# Fitting a nanobody to a helix and its neighboring strands on dihydrodipicolinate reductase

The site on Sulfitobacter dihydrodipicolinate reductase posed a problem of mixed chemistry. A short helix presented only small side chains (proline, alanine and serine), while the nearby strands set charged groups among hydrophobic ones. A binder had to cover the nonpolar surface while compensating any polar groups it separated from water.

Target sequence: MMRVGMMILLVLPAFQATADGVQWTALDGPAIASALTDTIIDYEDKWQDFRASGRTLYFSGHESWGYWEVRQDRYCSMWPPSDLWTCYDIQQSGKRLRFIDNSGDMTEGVFRVTN

Starting nanobody (VHH) sequence: QVQLVESGGGLVQPGGSLRLSCVASGFTSSTFYTVYSGWFRQAPGKEREGLSRINILIDIPTSYSDSVKGRFTISRDNAKNTVYLQMNSLKPEDTAVYYCARAVYSSSTSKLYFYWGQGTQVTVSS

A model of the two together, with the target as the first chain:
């Protein structure tokens, strides 16, 4: 008597692996809040400070002050004098974060080591 | 209602050890997400000093102030809703009131809230 095996199709989590095989995990809203709140993210020679107050400082040789929020499962920011909010999906791999815009363009940063 | 309660303080000789515990209760709302837990201290006549923090939802390295690095260790037990501070090689300058704290993200308001315990006294003296 032959038993027909049921093939279970395993749907992998929504990971995006790079060409180097690094695994990236998509962050939901609470995880984004946990990653960013009261942290500094370094982007090569630039950095961004995310404050619990909802203010954010981007340093690129000079200070730029904006606002940030977690809306649903996305990081959103607004940079005066513009009042436009721009939202990003966030992925993490270890100490690295990716900020992914609606076009799929990625900006990568790393958590700054703080005392 | 939300509450943080420290315990494990007391009198100890220099070079001794203490383990502080911080038990959380009432953080049960489905819209509350603990962003991090941390330990702080305040000695008489000094500003409150951050000692260490530990993230709960994501894997970020723990951090320590220079004054306690190598001597103090933060850890957690999620099943007991408890955060610990192991304090080794204690010095008279570690004498202070020790506070645990919790940063909480509310998905309903999209805001962060910061909660403090009432503190526990640690005295390092011969």
């Amino acid at each position: 008597m032959m038993r027909v095996g049921m093939m279970i199709l395993l749907v992998l989590p929504a990971f995006q692996a790079t060409a180097d095989g690094v695994q990236w995990t998509a962050l939901d809203g609470p995880a984004i809040a946990s990653a960013l709140t009261d942290t500094i993210i370094d982007y090569e020679d630039k950095w961004q400070d995310f404050r619990a107050s909802g203010r954010t400082l981007y340093f690129s040789g000079h200070e730029s002050w904006g606002y940030w929020e977690v809306r649903q499962d996305r990081y959103c920011s607004m940079w005066p004098p513009s009042d436009l909010w721009t939202c990003y999906d966030i992925q993490q791999s270890g100490k690295r974060l990716r900020f992914i815009d609606n076009s799929g363009d990625m900006t990568e940063g790393v958590f700054r080591v703080t005392n | 209602q939300v509450q943080l309660v420290e315990s494990g303080g007391g009198l100890v000789q220099p070079g001794g050890s203490l383990r502080l515990s911080c038990v959380a209760s009432g953080f049960t709302s489905s819209t509350f997400y603990t962003v991090y837990s941390g330990w702080f201290r305040q000695a008489p006549g000094k500003e409150r000093e951050g000692l260490s923090r530990i993230n709960i939802l994501i894997d970020i390295p723990t951090s320590y102030s220079d004054s306690v690095k190598g001597r103090f260790t933060i850890s957690r037990d999620n099943a007991k809703n408890t955060v610990y501070l192991q304090m080794n090689s204690l010095k008279p300058e570690d004498t202070a009131v020790y506070y645990c704290a919790r940063a909480v993200y509310s998905s309903s308001t999209s805001k962060l809230y910061f909660y403090w315990g009432q503190g526990t006294q640690v005295t390092v003296s011969s």

Residues are numbered sequentially along each chain, not by an antibody scheme. All structures and binding effects here were computed, and none was tested by experiment. Each design was made from, and compared with, the best one so far, called the working design.

## 1. Val35→Glu

Binder Val35, in CDR1, rested against target Ala33 and Ser34, and its backbone hydrogen-bonded to that serine. As a variant of the starting nanobody, Val35→Glu was predicted to be a weaker binder. No reliable bound arrangement emerged, possibly because a carboxylate is costly to bury against the helix.

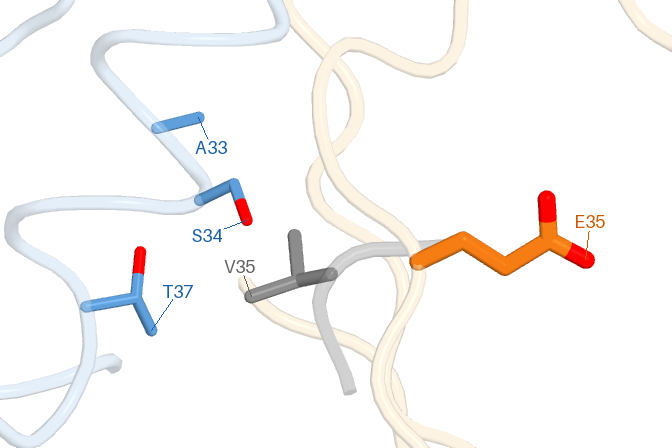
Val35→Glu overlaid on the earlier pose, with the old side chain gray, the new one orange, and target Ala33, Ser34 and Thr37 blue. In every panel, a dashed line is a polar contact in that particular model; the text follows the consensus of the predictions, so the two can differ.

## 2. Tyr105→Val

In CDR3, Tyr105 lay against target Pro30, Ala33 and Val70 and hydrogen-bonded to the Val70 backbone. Modeling suggested that, upon Tyr105→Val, the binder lost affinity. The complex could not be placed with confidence, but valine was probably too short to bridge helix and strand.

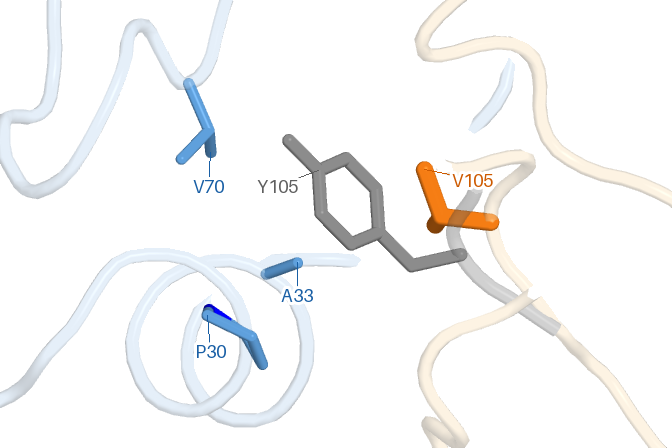
Tyr105→Val overlaid on the earlier pose, beside target Pro30, Ala33 and Val70.

## 3. Ser110→Tyr

Ser110 of CDR3 only grazed target Val70. Our model suggested that Ser110→Tyr greatly enhanced recognition of the target. The tyrosine spread across target Val70, Arg71 and Gln72, apparently covering surface that serine could not reach. This became the working design.

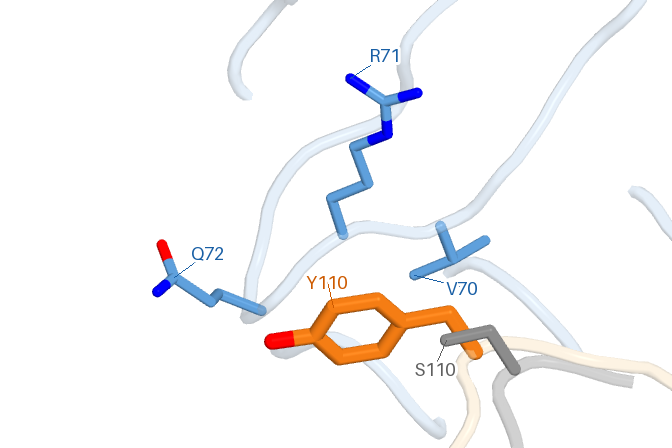
Ser110→Tyr with target Val70, Arg71 and Gln72.

## 4. Tyr105→Met

Binder Tyr105 still spanned target Pro30, Ala33 and Val70, bonding to the backbone of the last. The Tyr105→Met variant was predicted to bind far more weakly than the working design. Methionine kept the helix contacts but lost Val70, and binder Tyr110 came away from target Arg71. A flexible chain seemed a poor substitute for the ring.

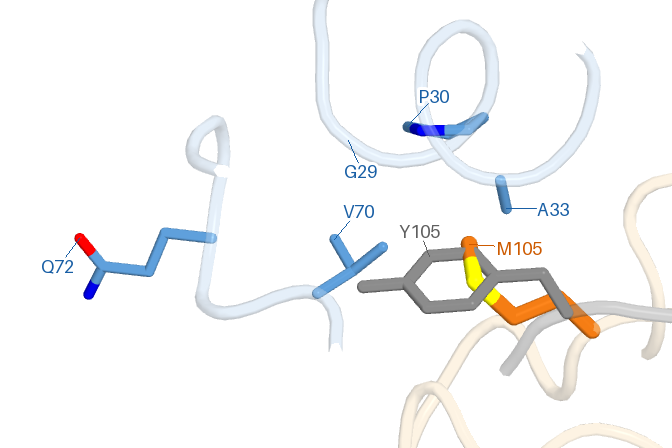
Tyr105→Met among target Pro30, Ala33 and Val70.

## 5. Leu112→Ile

Leu112 of CDR3 touched target Thr37, Ala52 and Trp68. Modeling suggested that, upon Leu112→Ile, the binder gained affinity. Isoleucine kept Thr37 and Ala52 but gave up Trp68, so the contacts did not explain the gain. Its earlier branching may have steadied the loop. The swap joined Tyr110 in the working design.

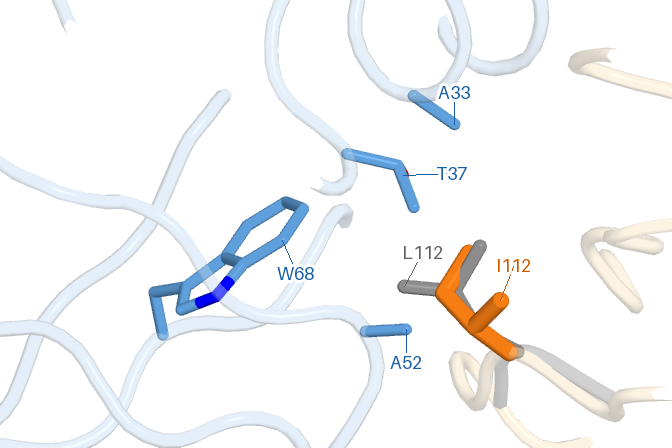
Leu112→Ile near target Thr37, Ala52 and Trp68.

## 6. Arg53→Tyr

In CDR2, Arg53 hydrogen-bonded to the backbone of target Thr37 and Asp38. Our model suggested that Arg53→Tyr hindered recognition. Tyrosine merely brushed Asp38, and the bonds were gone. A lone hydroxyl probably could not replace the guanidinium group, which can donate to neighboring carbonyls at once.

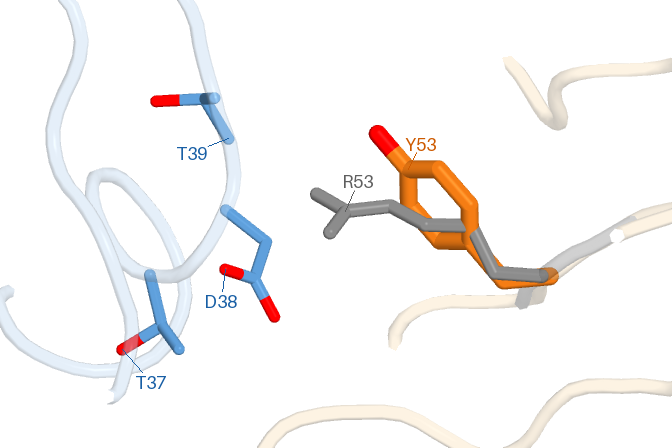
Arg53→Tyr beside target Thr37, Asp38 and Thr39.

## 7. Tyr33→His

Binder Tyr33, in CDR1, leaned on target Pro30. As a variant of the working design, Tyr33→His was predicted to be about equally effective. Histidine maintained the contact, plausibly because it too offered proline a flat aromatic face. The working design kept tyrosine.

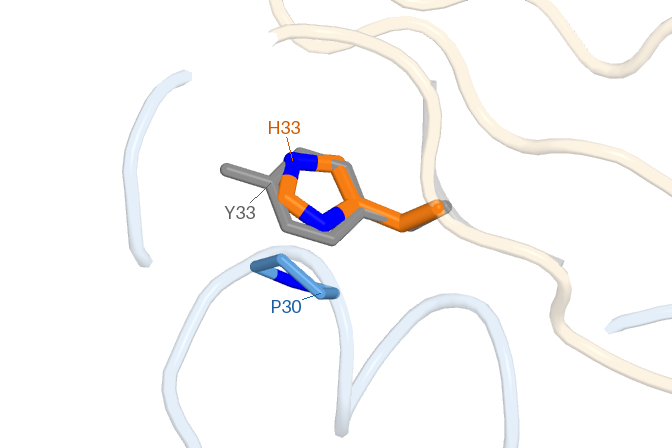
Tyr33→His next to target Pro30.

## 8. Arg53→Leu

This swap replaced the binder arginine that bonded to the target backbone at Thr37 and Asp38. Upon Arg53→Leu, the binder lost modeled affinity. Leucine made no persistent contact with the target. As with tyrosine, the likely cost was the loss of a long hydrogen-bond donor, and Arg53 stayed.

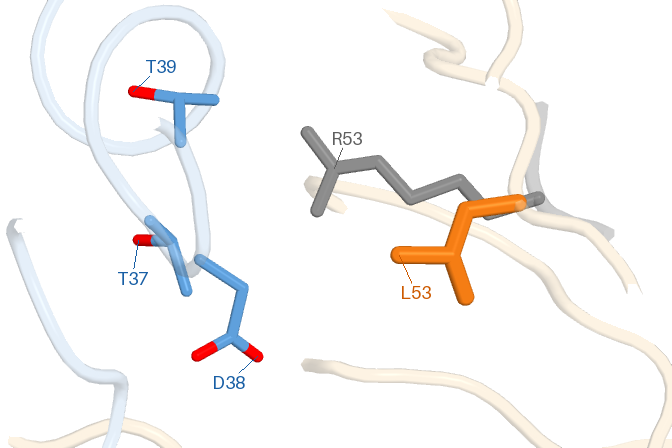
Arg53→Leu with target Thr37, Asp38 and Thr39.

## 9. Tyr105→Phe

Binder Tyr105 combined packing against target Pro30, Ala33 and Val70 with a bond to the Val70 backbone. Our model suggested that Tyr105→Phe, which removed only the hydroxyl, impaired recognition. The ring met the same residues without the hydrogen bond, implying that this bond contributed to tyrosine's hold.

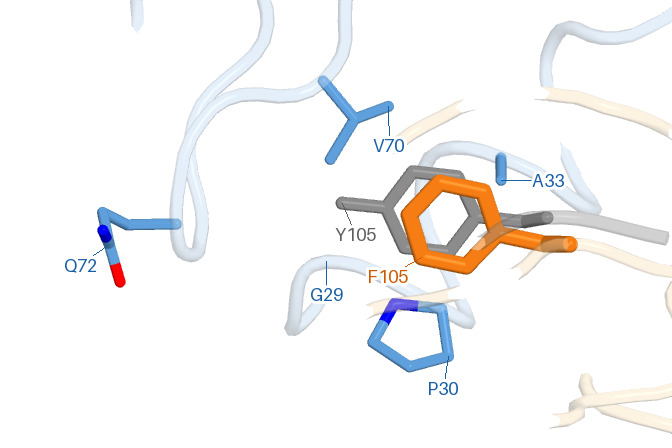
Tyr105→Phe among target Pro30, Ala33 and Val70.

## 10. Tyr110→Ile

Binder Tyr110 now lay along target Glu69, Val70 and Arg71. The Tyr110→Ile variant was predicted to be a much weaker binder. Its pose was too uncertain to interpret, although the result suggested that hydrophobicity alone could not replace a broad ring on this partly charged strand.

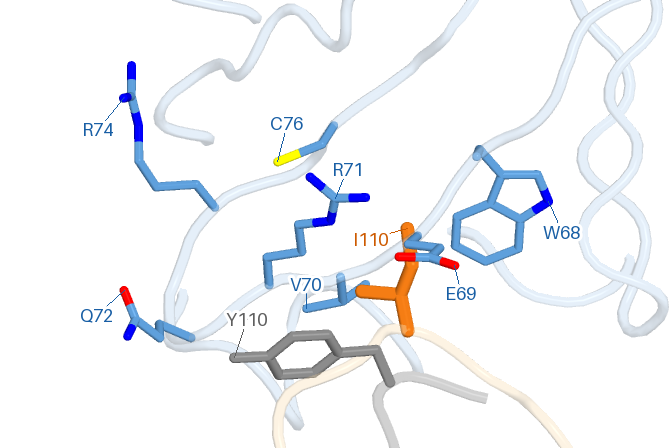
Tyr110→Ile overlaid on the earlier pose, near target Glu69, Val70, Arg71 and Gln72.

## 11. Phe114→Asn

Phe114 of CDR3 made only glancing contact with target Asp38. Modeling suggested that, upon Phe114→Asn, affinity fell sharply. Asparagine found no lasting target partner, but so small a change in contact did not account for the loss. Phenylalanine may have supported the shape of CDR3 from within.

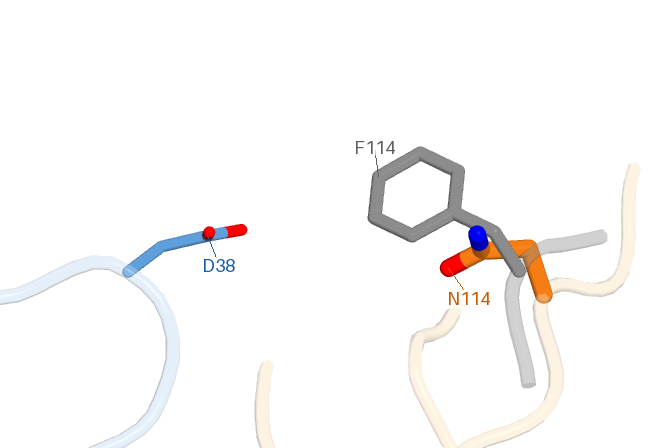
Phe114→Asn beside target Asp38.

## 12. Leu57→Gln

Leu57 of CDR2 sat against target Pro30. Our model suggested that Leu57→Gln left recognition about the same. Glutamine touched target Pro30 and Ser34, and binder Tyr105 reached target Gly29. However, binder Asn55 lost its hydrogen bonds to target Ser34, and binder Val35 left target Thr37. These changes may have canceled out, and the swap was not kept.

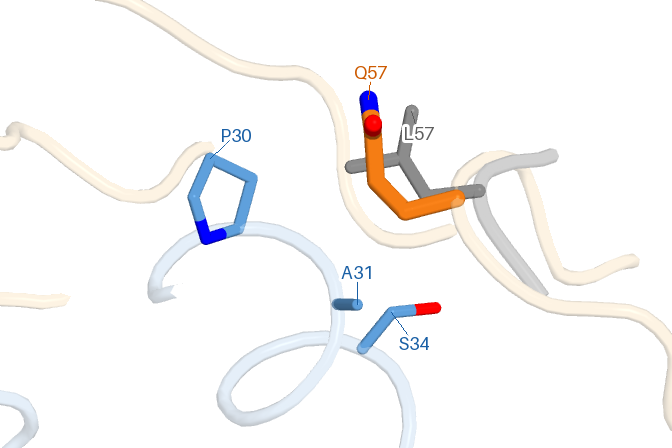
Leu57→Gln with target Pro30, Ala31 and Ser34.

## 13. Leu57→Phe

The starting point was again binder Leu57 on target Pro30. As a variant of the working design, Leu57→Phe was predicted to be a stronger binder. Phenylalanine covered target Pro30 and Ala31, and its flat face probably suited these small residues. The backbone of binder Ile56 gained a hydrogen bond to target Ser34 and binder Tyr105 met target Gly29, though binder Val35 lost target Thr37. Phe57 was carried forward with Tyr110 and Ile112.

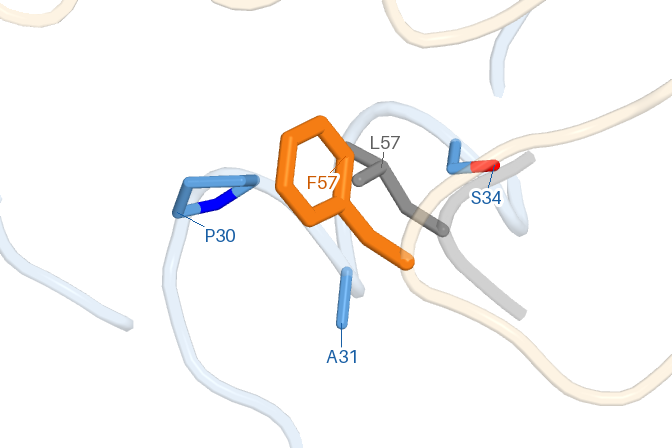
Leu57→Phe with target Pro30, Ala31 and Ser34.

## 14. Tyr110→Asn

Binder Tyr110 covered target Glu69, Val70 and Arg71 and now also hydrogen-bonded to target Gln72. Modeling suggested that the binder lost affinity upon Tyr110→Asn. Asparagine held only Val70 and Arg71, so it seemed too small to engage the whole patch.

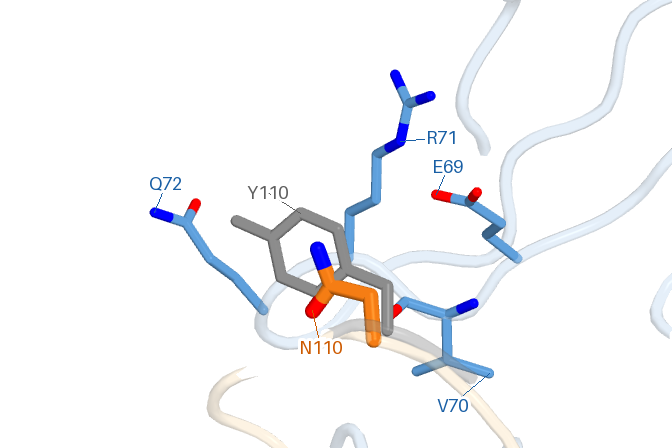
Tyr110→Asn along target Glu69, Val70, Arg71 and Gln72.

## 15. Tyr33→Arg

The ring of binder Tyr33 rested on target Pro30. Our model suggested that Tyr33→Arg severely hindered recognition. Arginine still touched the proline, while binder Pro61 met target Lys95 and binder Phe114 met target Ala52. These contacts did not explain the drop, which may have reflected the missing aromatic face.

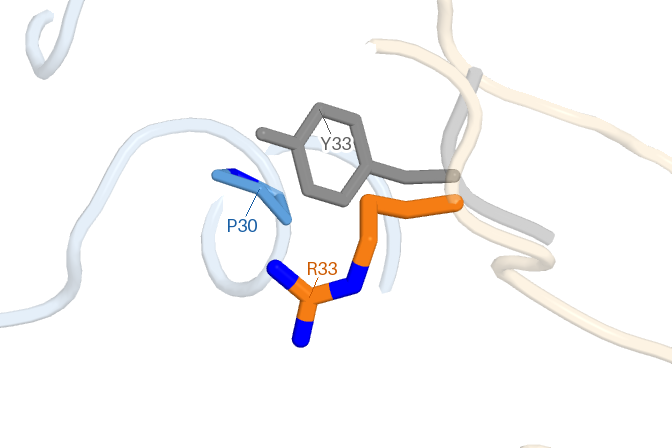
Tyr33→Arg next to target Pro30.

## 16. Tyr33→Ile

Binder Tyr33, still on target Pro30, was exchanged for a branched aliphatic residue. The Tyr33→Ile variant was expected to bind far more weakly. Isoleucine reached the proline, but binder Tyr105 lost target Gly29 and Pro30. Together with the histidine and arginine results, this pointed to a preference for a ring.

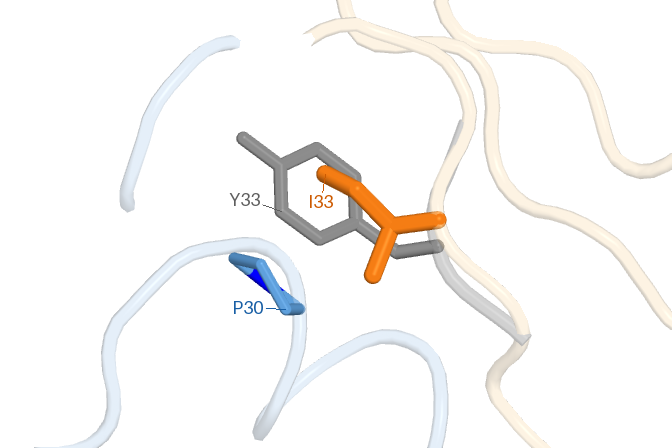
Tyr33→Ile beside target Pro30.

## 17. Tyr105→Trp

Binder Tyr105 contacted target Gly29, Pro30, Ala33 and Val70, with its bond to the Val70 backbone intact. Modeling suggested that, upon Tyr105→Trp, the binder roughly retained its affinity. Tryptophan kept the packing without the bond, and binder Tyr110 lost target Val70. The larger ring may have made up the difference, as phenylalanine could not. Tyrosine remained in the working design.

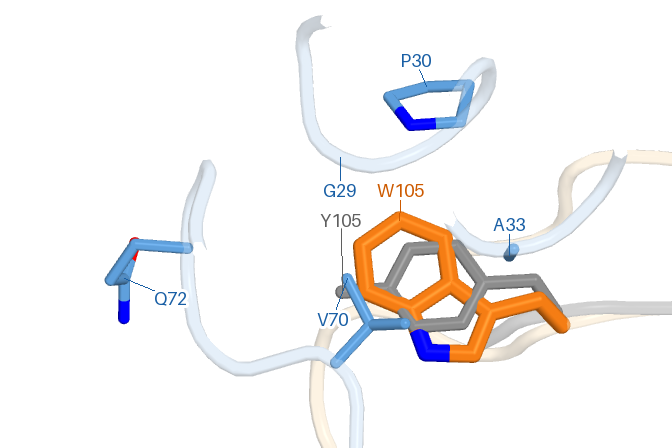
Tyr105→Trp among target Gly29, Pro30, Ala33 and Val70.

## 18. Tyr105→Ile

Binder Tyr105 linked target Gly29, Pro30 and Ala33 on the helix to Val70 on the strand. Our model suggested that Tyr105→Ile strongly impaired recognition. As with valine, no dependable pose was found, consistent with a short, branched side chain failing to span the gap.

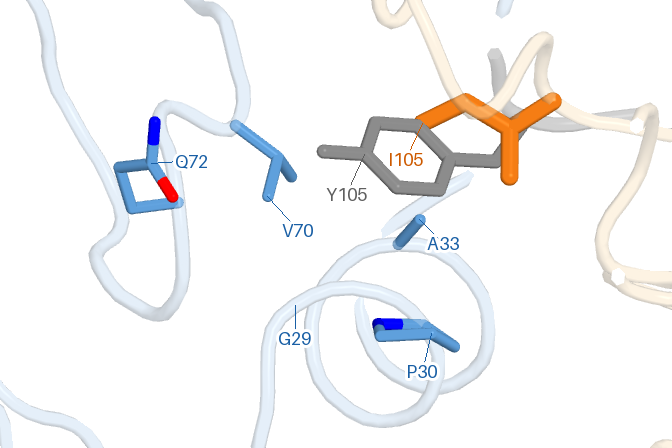
Tyr105→Ile overlaid on the earlier pose, with target Gly29, Pro30, Ala33 and Val70.

## The resulting design

The best design carried Leu57→Phe + Ser110→Tyr + Leu112→Ile. It was predicted to bind far better than the starting nanobody, and its interface was modeled with confidence.

Final sequence: QVQLVESGGGLVQPGGSLRLSCVASGFTSSTFYTVYSGWFRQAPGKEREGLSRINIFIDIPTSYSDSVKGRFTISRDNAKNTVYLQMNSLKPEDTAVYYCARAVYSSSTYKIYFYWGQGTQVTVSS

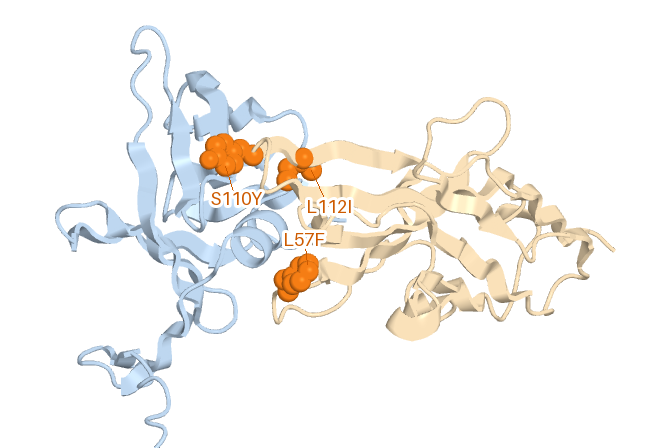
The final complex, with the target pale blue, the binder pale orange, and binder Phe57, Tyr110 and Ile112 as orange spheres.

## What this target wanted from a binder

The predictions favored aromatic rings around target Pro30: tyrosine or histidine at binder position 33, phenylalanine at 57, and tyrosine or tryptophan at 105, reaching across to target Val70. Tyrosine at binder position 110, lying along target Glu69 to Gln72, gave the largest predicted gain.

Near target Thr37, they favored arginine at binder position 53 for its bonds to the target backbone, and isoleucine over leucine at 112. Binder Tyr36 and Asn55 hydrogen-bonded to target Asp38 and Ser34, respectively, but were never varied.

On the binder, the predictions argued against glutamate in place of Val35, nonaromatic residues at 33, 105 and 110, and phenylalanine at 105. They also favored keeping Phe114 over asparagine, a reminder that a residue with little target contact is not necessarily free to change.